# Fitting a minibinder to an aromatic patch with an acidic rim

A surface that mixes oily and charged side chains poses a chemical problem: a binder has to cover the nonpolar groups without leaving the neighbouring charges cut off from water and unpaired. The target here, a bacterial protein annotated as DNA polymerase subunit beta (possibly one domain of it), has such a site, with phenylalanine, tyrosine and methionine beside aspartate and glutamate.

Target sequence: MNRHAIEKLLAAHRAELGALGVRALSVFGSVARNEAGPQSDVDLLVEFEGTADFDRYMDLKFYLEDLLGRRVDLVTRGALRPRLQQIVEREAVRVA

Starting minibinder, 86 residues: RNYFPRMIEQGLIDEELLEKMLADPEIAELLEKLKEAGFPMDENGFPLLGKPNSKEFLDAFGGDEEKAAEFMKKFGQILLAYFESQ

Modelled complex:
């Protein structure tokens, strides 16, 4: 599934994402660069409404995995390490 | 929503996570108490937590919902920090 297909699918499920506490969701990594293979993990950056907690994080991760049919590496904005910060600044694309 | 079995199936619970959990003396003591009380554990000694505040989990705290919630909050913080560091 390429970036465009992921953007379209997530946009169609914006209400469900909102119910899970998602304020913003962006793709980065190989999907954002259009270099992902058919079995590539999907790197997503999330901003939650309010405080992130483990239940919200895992509920969202598995919801997205079920929706996308792929493993999802989910990162919160507050947890961005310097290396990931550079990648996100260069290539992240808002998808919801 | 029982995400712990799915975490185990995907290999998200590993030796490094268990080490970080056991490094916290409150978490380590509570895990030992759960094991002694017969709370179900996986093959690595990780508790098979269902939903937060499951009956089995609350029983480990003597039905004290506030203490159980406090533990789950701290436990969840360790888990979240670990997964975000990967």
């Amino acid at each position: 599934m390429n970036r465009h297909a992921i953007e379209k699918l997530l946009a169609a499920h914006r209400a469900e994402l909102g119910a899970l506490g998602v304020r913003a969701l962006s793709v980065f990594g190989s999907v954002a660069r259009n270099e992902a293979g058919p079995q590539s993990d999907v790197d997503l950056l999330v901003e939650f409404e309010g405080t992130a907690d483990f239940d919200r994080y895992m509920d969202l991760k598995f919801y997205l995995e079920d929706l996308l049919g792929r493993r999802v590496d989910l990162v919160t904005r507050g947890a961005l390490r310097p290396r990931l910060q550079q990648i996100v600044e260069r290539e992240a694309v808002r998808v919801a | 929503r029982n995400y712990f079995p799915r975490m185990i199936e995907q290999g998200l619970i590993d030796e490094e996570l268990l080490e970080k959990m056991l490094a916290d003396p409150e978490i380590a003591e509570l895990l030992e108490k759960l094991k002694e009380a017969g709370f179900p554990m996986d093959e690595n000694g990780f508790p098979l937590l269902g939903k937060p505040n499951s009956k089995e989990f609350l029983d480990a705290f003597g039905g004290d919902e506030e203490k159980a919630a406090e533990f789950m909050k701290k436990f969840g913080q360790i888990l979240l920090a670990y997964f975000e560091s990967q």

Nothing here is measured experimentally; all structures and binding effects are computational predictions. Each variant is built on the running best and compared with it, and its mutations carry forward only if it takes that place.

## The two contact helices

In the starting model, binder helix 1 lies across target Phe54, Met58 and Phe62 and reaches the acidic residues beside them. Binder helix 5 runs from target Phe54 and Tyr57 toward Thr76, Ala79 and Arg81.

Y3Q + R6A is predicted to impair binding severely. Binder Tyr3 ordinarily covers target Phe54, Met58 and Phe62 and hydrogen-bonds to Asp55, while binder Arg6 rests on target Phe62 and forms salt bridges with Glu65 and Asp66. The variant cannot be placed reliably on the target. Losing the ring, the charge or both could be responsible.

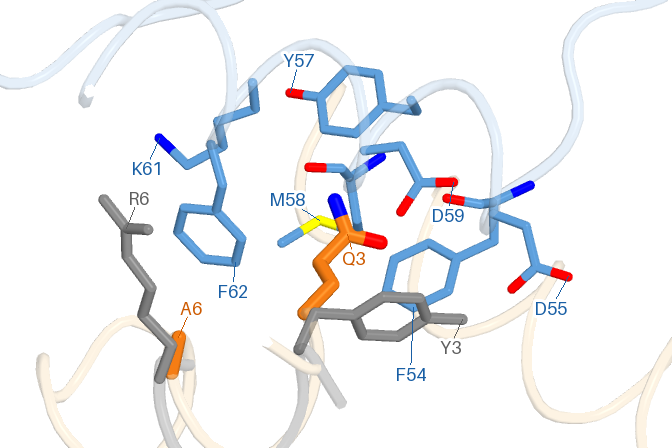
Y3Q + R6A overlaid on the earlier pose near target Phe54, Asp55, Met58 and Phe62, with old side chains gray, new ones orange and target residues blue. In every panel, a dashed line is a polar contact in that particular model; some don't hold up in repeat predictions, and the text doesn't count them.

F4W + E84Q outperforms the starting design in silico and becomes the running best. Binder Trp4 meets target Phe54 as the smaller phenylalanine does. Binder Gln84 keeps the glutamate's contacts with target Thr76 and Ala79, adding contact with Tyr57 and a hydrogen bond to the Thr76 backbone. An amide can donate hydrogen bonds where a carboxylate only accepts them, which may suit this strand, though neither mutation is tested alone.

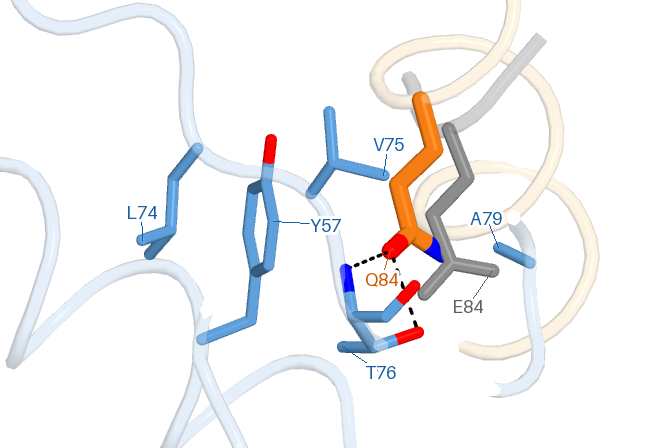
E84Q beside target Tyr57, Thr76 and Ala79.

R6Y is predicted to destabilize the complex greatly, and no dependable binding arrangement emerges. Tyrosine could in principle cover target Phe62, but it cannot replace arginine's salt bridges to Glu65 and Asp66, a plausible reason for the loss.

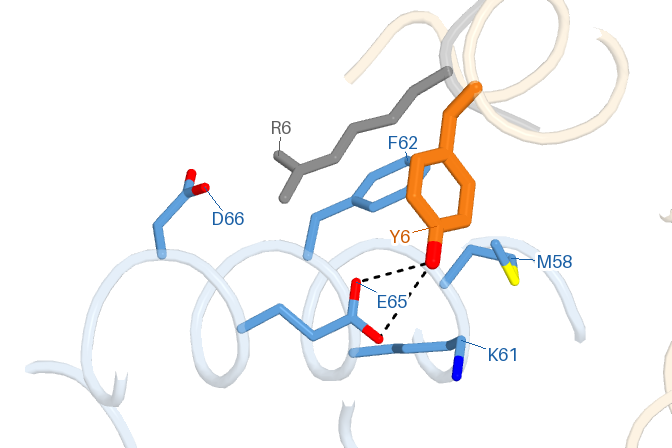
R6Y near target Phe62, Glu65 and Asp66.

L79I is predicted to improve binding and is carried forward. Both isomers contact target Phe54. Elsewhere, binder Gln84 trades its packing against target Tyr57 for hydrogen bonds to that residue and the Leu74 backbone, while binder Gln10 and Phe83 lose contact with target Phe62 and Phe54, respectively. Isoleucine branches closer to the backbone and may subtly change how helix 5 sits.

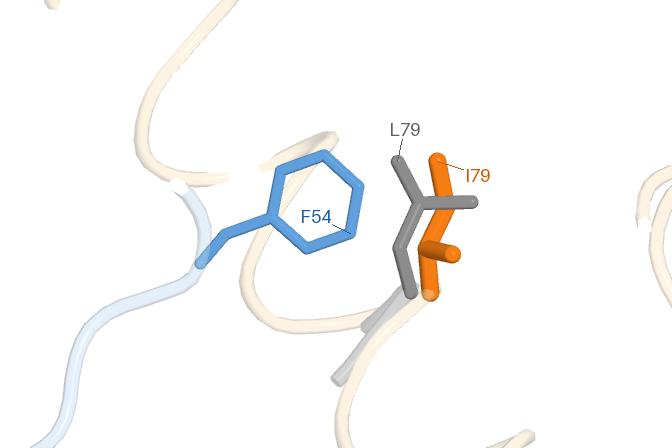
L79I next to target Phe54.

Y3W + R6V underperforms badly in silico. Tryptophan preserves an aromatic ring at binder position 3, but the short, neutral valine cannot reproduce arginine's pairing with the target's acidic rim. The modelled placement is too uncertain to reveal new contacts or separate the two effects.

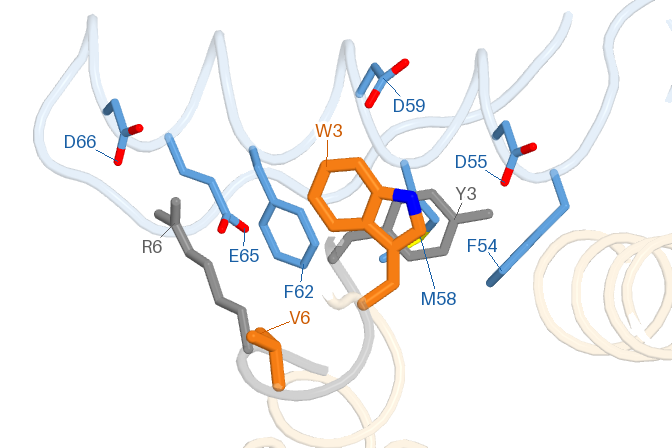
Y3W + R6V with target Phe54, Met58, Phe62, Glu65 and Asp66.

## The chain ends and the helices between them

R1K + M21L + K55Q is predicted to boost binding, and all three mutations join the running best. Binder Arg1 has a salt bridge to target Asp59, which Lys1 only grazes. Binder positions 21 and 55 have no lasting target contact before or after. Binder Gln84 picks up a hydrogen bond to target Thr76, but the contacts do not clearly explain the gain.

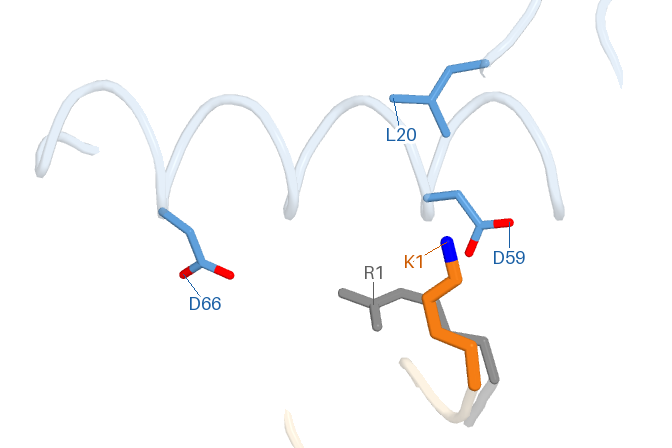
R1K with target Leu20, Asp59 and Asp66.

With K1R + Q86E, predicted binding diminishes. The restored arginine only brushes target Asp59, as lysine does, and binder Glu86 loses the glutamine's faint contact with target Arg81. Neither forms a salt bridge, a reminder that nearby opposite charges need not pair, especially at chain ends.

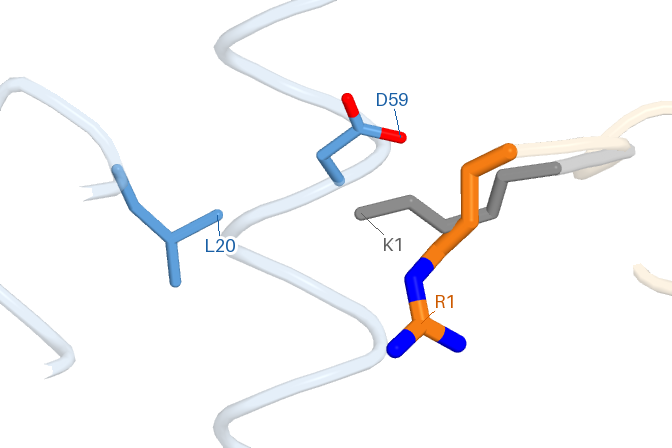
K1R near target Leu20 and Asp59.

Q84I + S85F underperforms the running best in silico. Binder Ile84 touches target Tyr57 and Ala79 but gives up the hydrogen bonds to Thr76. Binder Phe85 leans on target Ala79 and Arg81 without the backbone hydrogen bond to Arg81 seen with serine. Added nonpolar contact apparently fails to repay the lost polar interactions.

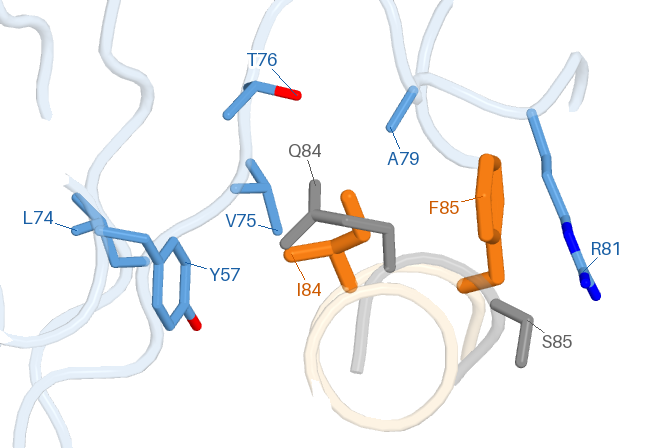
Q84I + S85F beside target Tyr57, Thr76, Ala79 and Arg81.

L31I leaves predicted binding essentially unchanged and is not kept. This position in binder helix 3 makes no sustained target contact with either side chain, so a neutral result for so conservative a swap is unsurprising.

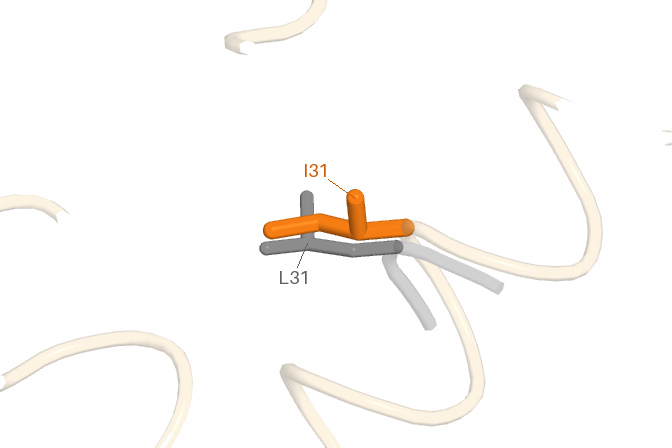
L31I, with no target residue close enough to draw.

K1H + M7F is predicted to impair binding. Binder His1 makes fuller contact with target Asp59, and binder Phe7 meets target Phe54, Met58 and Phe62 just as methionine does. However, binder Phe83 loses target Met58. A rigid ring may fit less well between the helices than flexible methionine, although the histidine could also contribute.

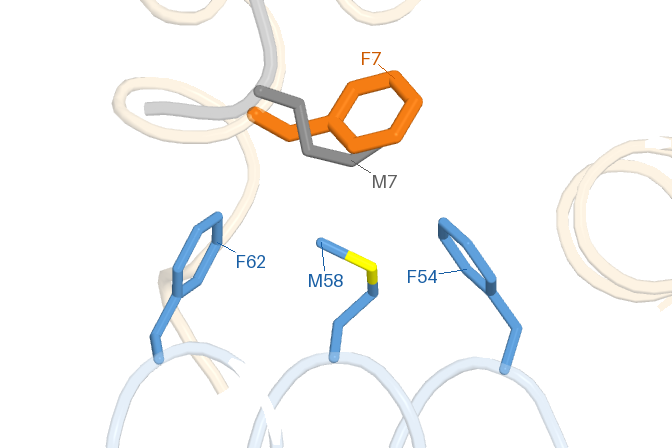
M7F among target Phe54, Met58 and Phe62.

## Around the aromatic patch

Y3W + L30S is predicted to stabilize the complex and becomes the running best. Binder Trp3 covers the same target residues as tyrosine, but its hydrogen bond goes to Asp59 instead of Asp55. Binder Arg6 lets go of target Glu65 while keeping Asp66, and binder position 30 remains without steady target contact. The larger indole, with its own hydrogen-bond donor, plausibly suits this mixed surface, though Ser30 may share the credit. The result also points to R6V as the likelier liability in Y3W + R6V.

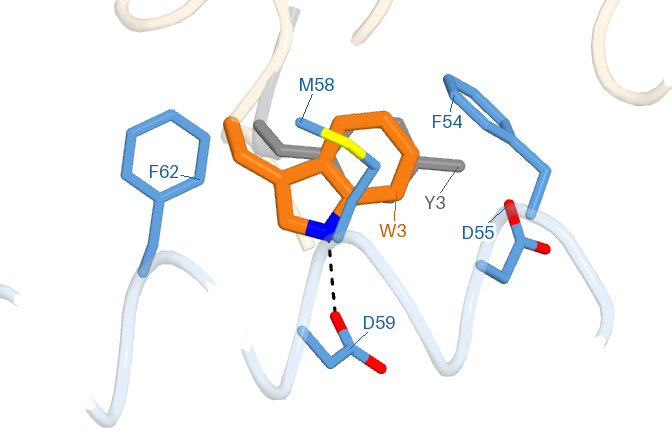
Y3W with target Phe54, Asp55, Met58, Asp59 and Phe62.

R6L + L80Y + F83Y is predicted to diminish binding sharply, and the complex has no trustworthy geometry. Leucine removes the charge that pairs with target Asp66. The tyrosines bring hydroxyls to where binder Leu80 and Phe83 cover target Phe54, Tyr57 and Met58. Any of these changes could be costly.

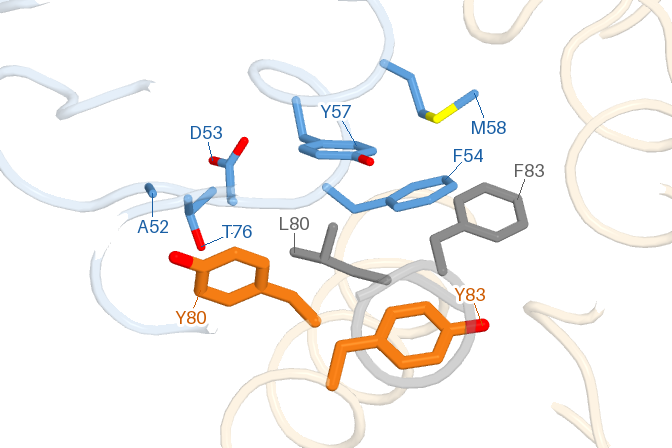
L80Y + F83Y near target Phe54, Tyr57 and Met58.

K1R + I79M underperforms by a wide margin in silico. Binder Arg1 now forms salt bridges with target Asp55 and Asp59, and binder Met79 still meets target Phe54, while binder Gln10 loses target Phe62. These contacts do not account for so large a drop. Exposed salt bridges often contribute little because water competes for both partners, so gaining them guarantees nothing.

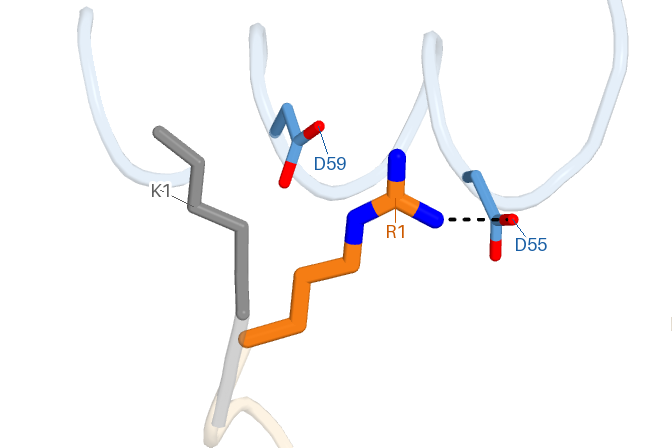
K1R beside target Asp55 and Asp59.

For Q10F + F83I + S85Q, the prediction is a strongly destabilized complex. Binder Phe10 lies against target Glu65 and Arg71 but cannot make glutamine's hydrogen bonds to them. Binder Ile83 contacts target Tyr57 instead of Met58, and binder Gln85 lacks the backbone hydrogen bond to target Arg81. Binder Trp4 and Met7 also lose aromatic contacts. The damage appears spread across both helices, and a renewed salt bridge from binder Arg6 to target Glu65 does not offset it.

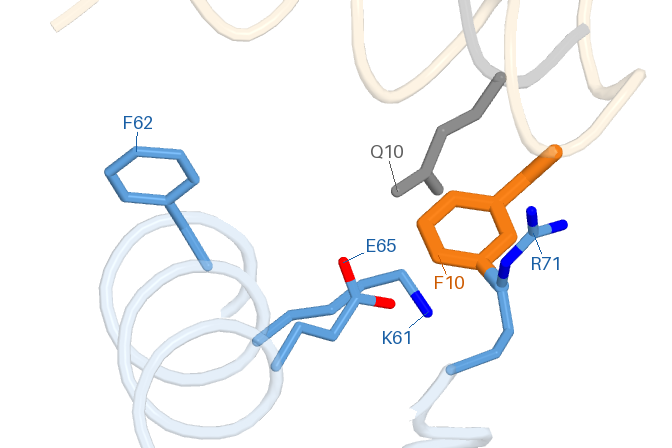
Q10F with target Lys61, Phe62, Glu65 and Arg71.

## The acidic rim and the edges of the patch

K1A + R6K + Q86L is predicted to impair binding greatly. Binder Lys6 stays on target Phe62 but, despite its charge, does not bridge to Asp66. Binder Ala1 loses a marginal contact with target Asp59, and binder position 86 still only skims target Arg81. Binder Trp3 loses its hydrogen bond, and Trp4 and Met7 part from target Phe54 and Phe62, respectively, although binder Lys51 gains a salt bridge to target Asp59. Arginine's reach and broad guanidinium group may matter beyond charge, but the accompanying mutations leave this uncertain.

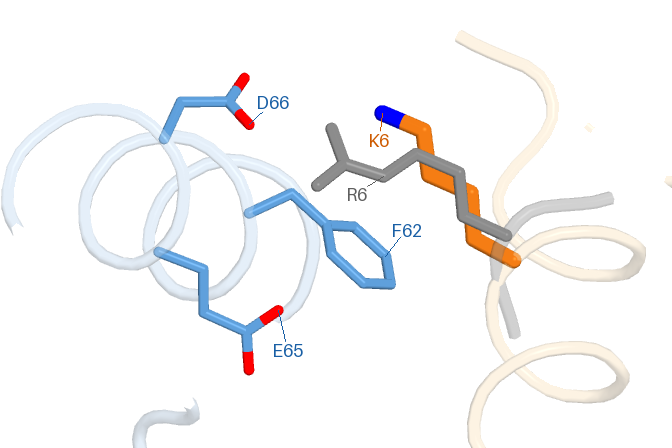
R6K near target Phe62, Glu65 and Asp66.

R6M alone underperforms heavily in silico. Methionine retains contact with target Phe62 without the Asp66 salt bridge, and the same losses recur at binder Trp3, Trp4 and Met7. Binder Lys1 pairs with target Asp66 instead, to no avail. This suggests that a salt bridge made from position 6 helps align helix 1 over the patch.

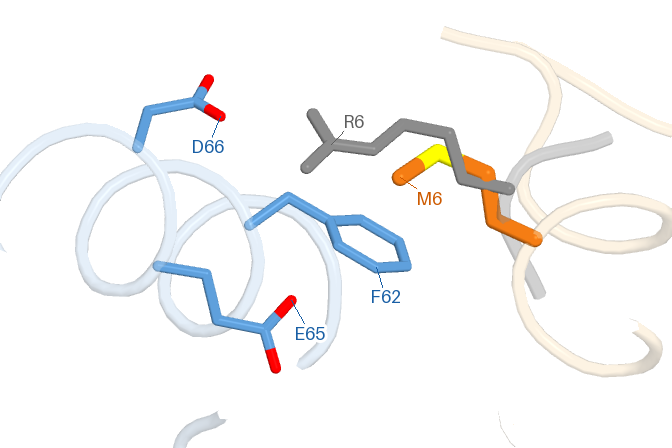
R6M beside target Phe62, Glu65 and Asp66.

W4S + L80W is predicted to destabilize the complex severely, leaving the binder's placement unresolved. Serine removes a large ring from beside target Phe54, while tryptophan adds bulk where binder Leu80 fits against target Phe54 and Tyr57. A gap, crowding or both could explain the result.

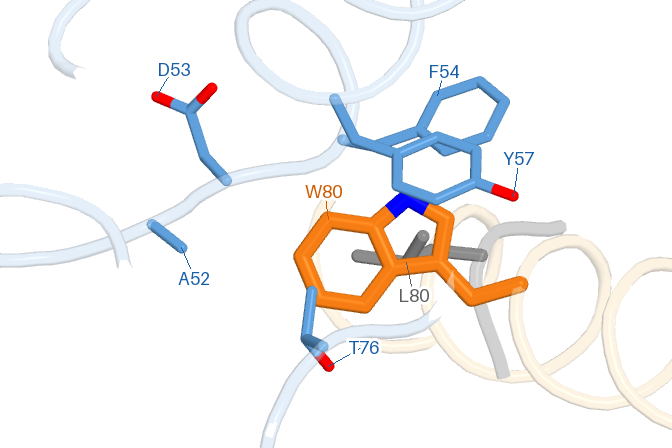
L80W with target Ala52, Asp53, Phe54 and Tyr57.

With L12F, predicted binding diminishes steeply. Binder Leu12, in a loop, lightly touches target Lys61 and Phe62. Phenylalanine presses against target Lys61 and Arg71, while binder Phe83 loses target Met58. Extra bulk at the edge may disturb the central fit.

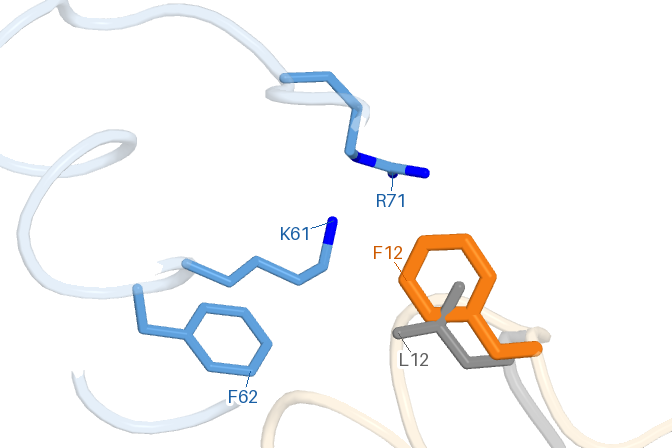
L12F near target Lys61, Phe62 and Arg71.

R6H + G76A markedly underperforms in silico, with no reliable model of the new contacts. Histidine is shorter than arginine and mostly neutral, making it an unlikely substitute opposite target Asp66. Binder Gly76 sits just within reach of target Phe54, so an added methyl group might also interfere.

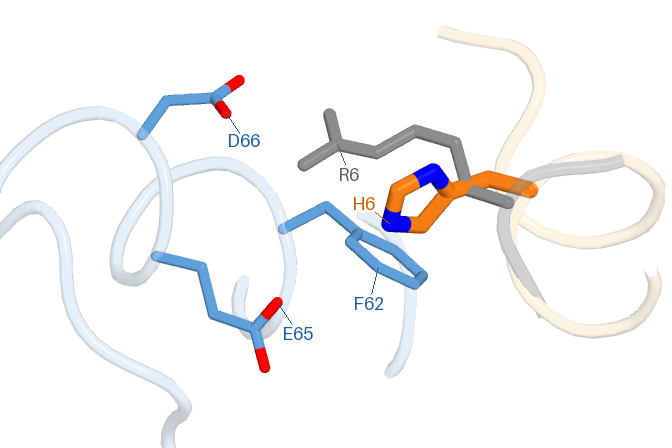
R6H overlaid on the earlier pose near target Phe62, Glu65 and Asp66.

## The whole interface

The best design overall carries R1K + Y3W + F4W + M21L + L30S + K55Q + L79I + E84Q. It far outperforms the starting design in silico, and its interface is predicted with confidence.

Final sequence: KNWWPRMIEQGLIDEELLEKLLADPEIAESLEKLKEAGFPMDENGFPLLGKPNSQEFLDAFGGDEEKAAEFMKKFGQIILAYFQSQ

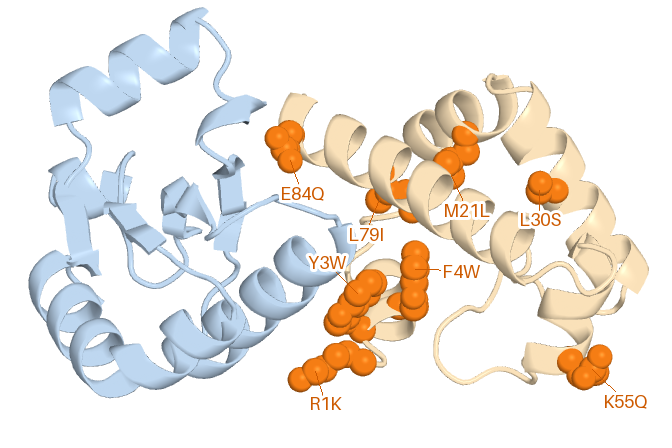
The final complex, with the target pale blue, the binder pale orange and side chains that differ from the start as orange spheres.

The predictions favor a close nonpolar cover over target Phe54, Tyr57, Met58 and Phe62: large aromatics at binder positions 3 and 4, flexible methionine at 7, isoleucine at 79, leucine at 80 and phenylalanine at 83. Of these preferences, only Ile79 rests on an isolated mutation.

Around that cover, they favor specific polar partners. The clearest is binder Arg6, which lies on target Phe62 and pairs with Asp66; every variant replacing it fares far worse in silico. Glutamine appears to suit binder position 10, opposite target Glu65 and Arg71, and binder position 84, opposite target Thr76. Serine at binder position 85 preserves the backbone hydrogen bond to target Arg81.

The predictions argue against replacing binder Arg6, exchanging these hydrogen-bonding residues for hydrophobic ones, or adding a ring at binder position 12 and, less certainly, at 7 or 80. Extra salt bridges from the binder's N-terminus bring no evident benefit.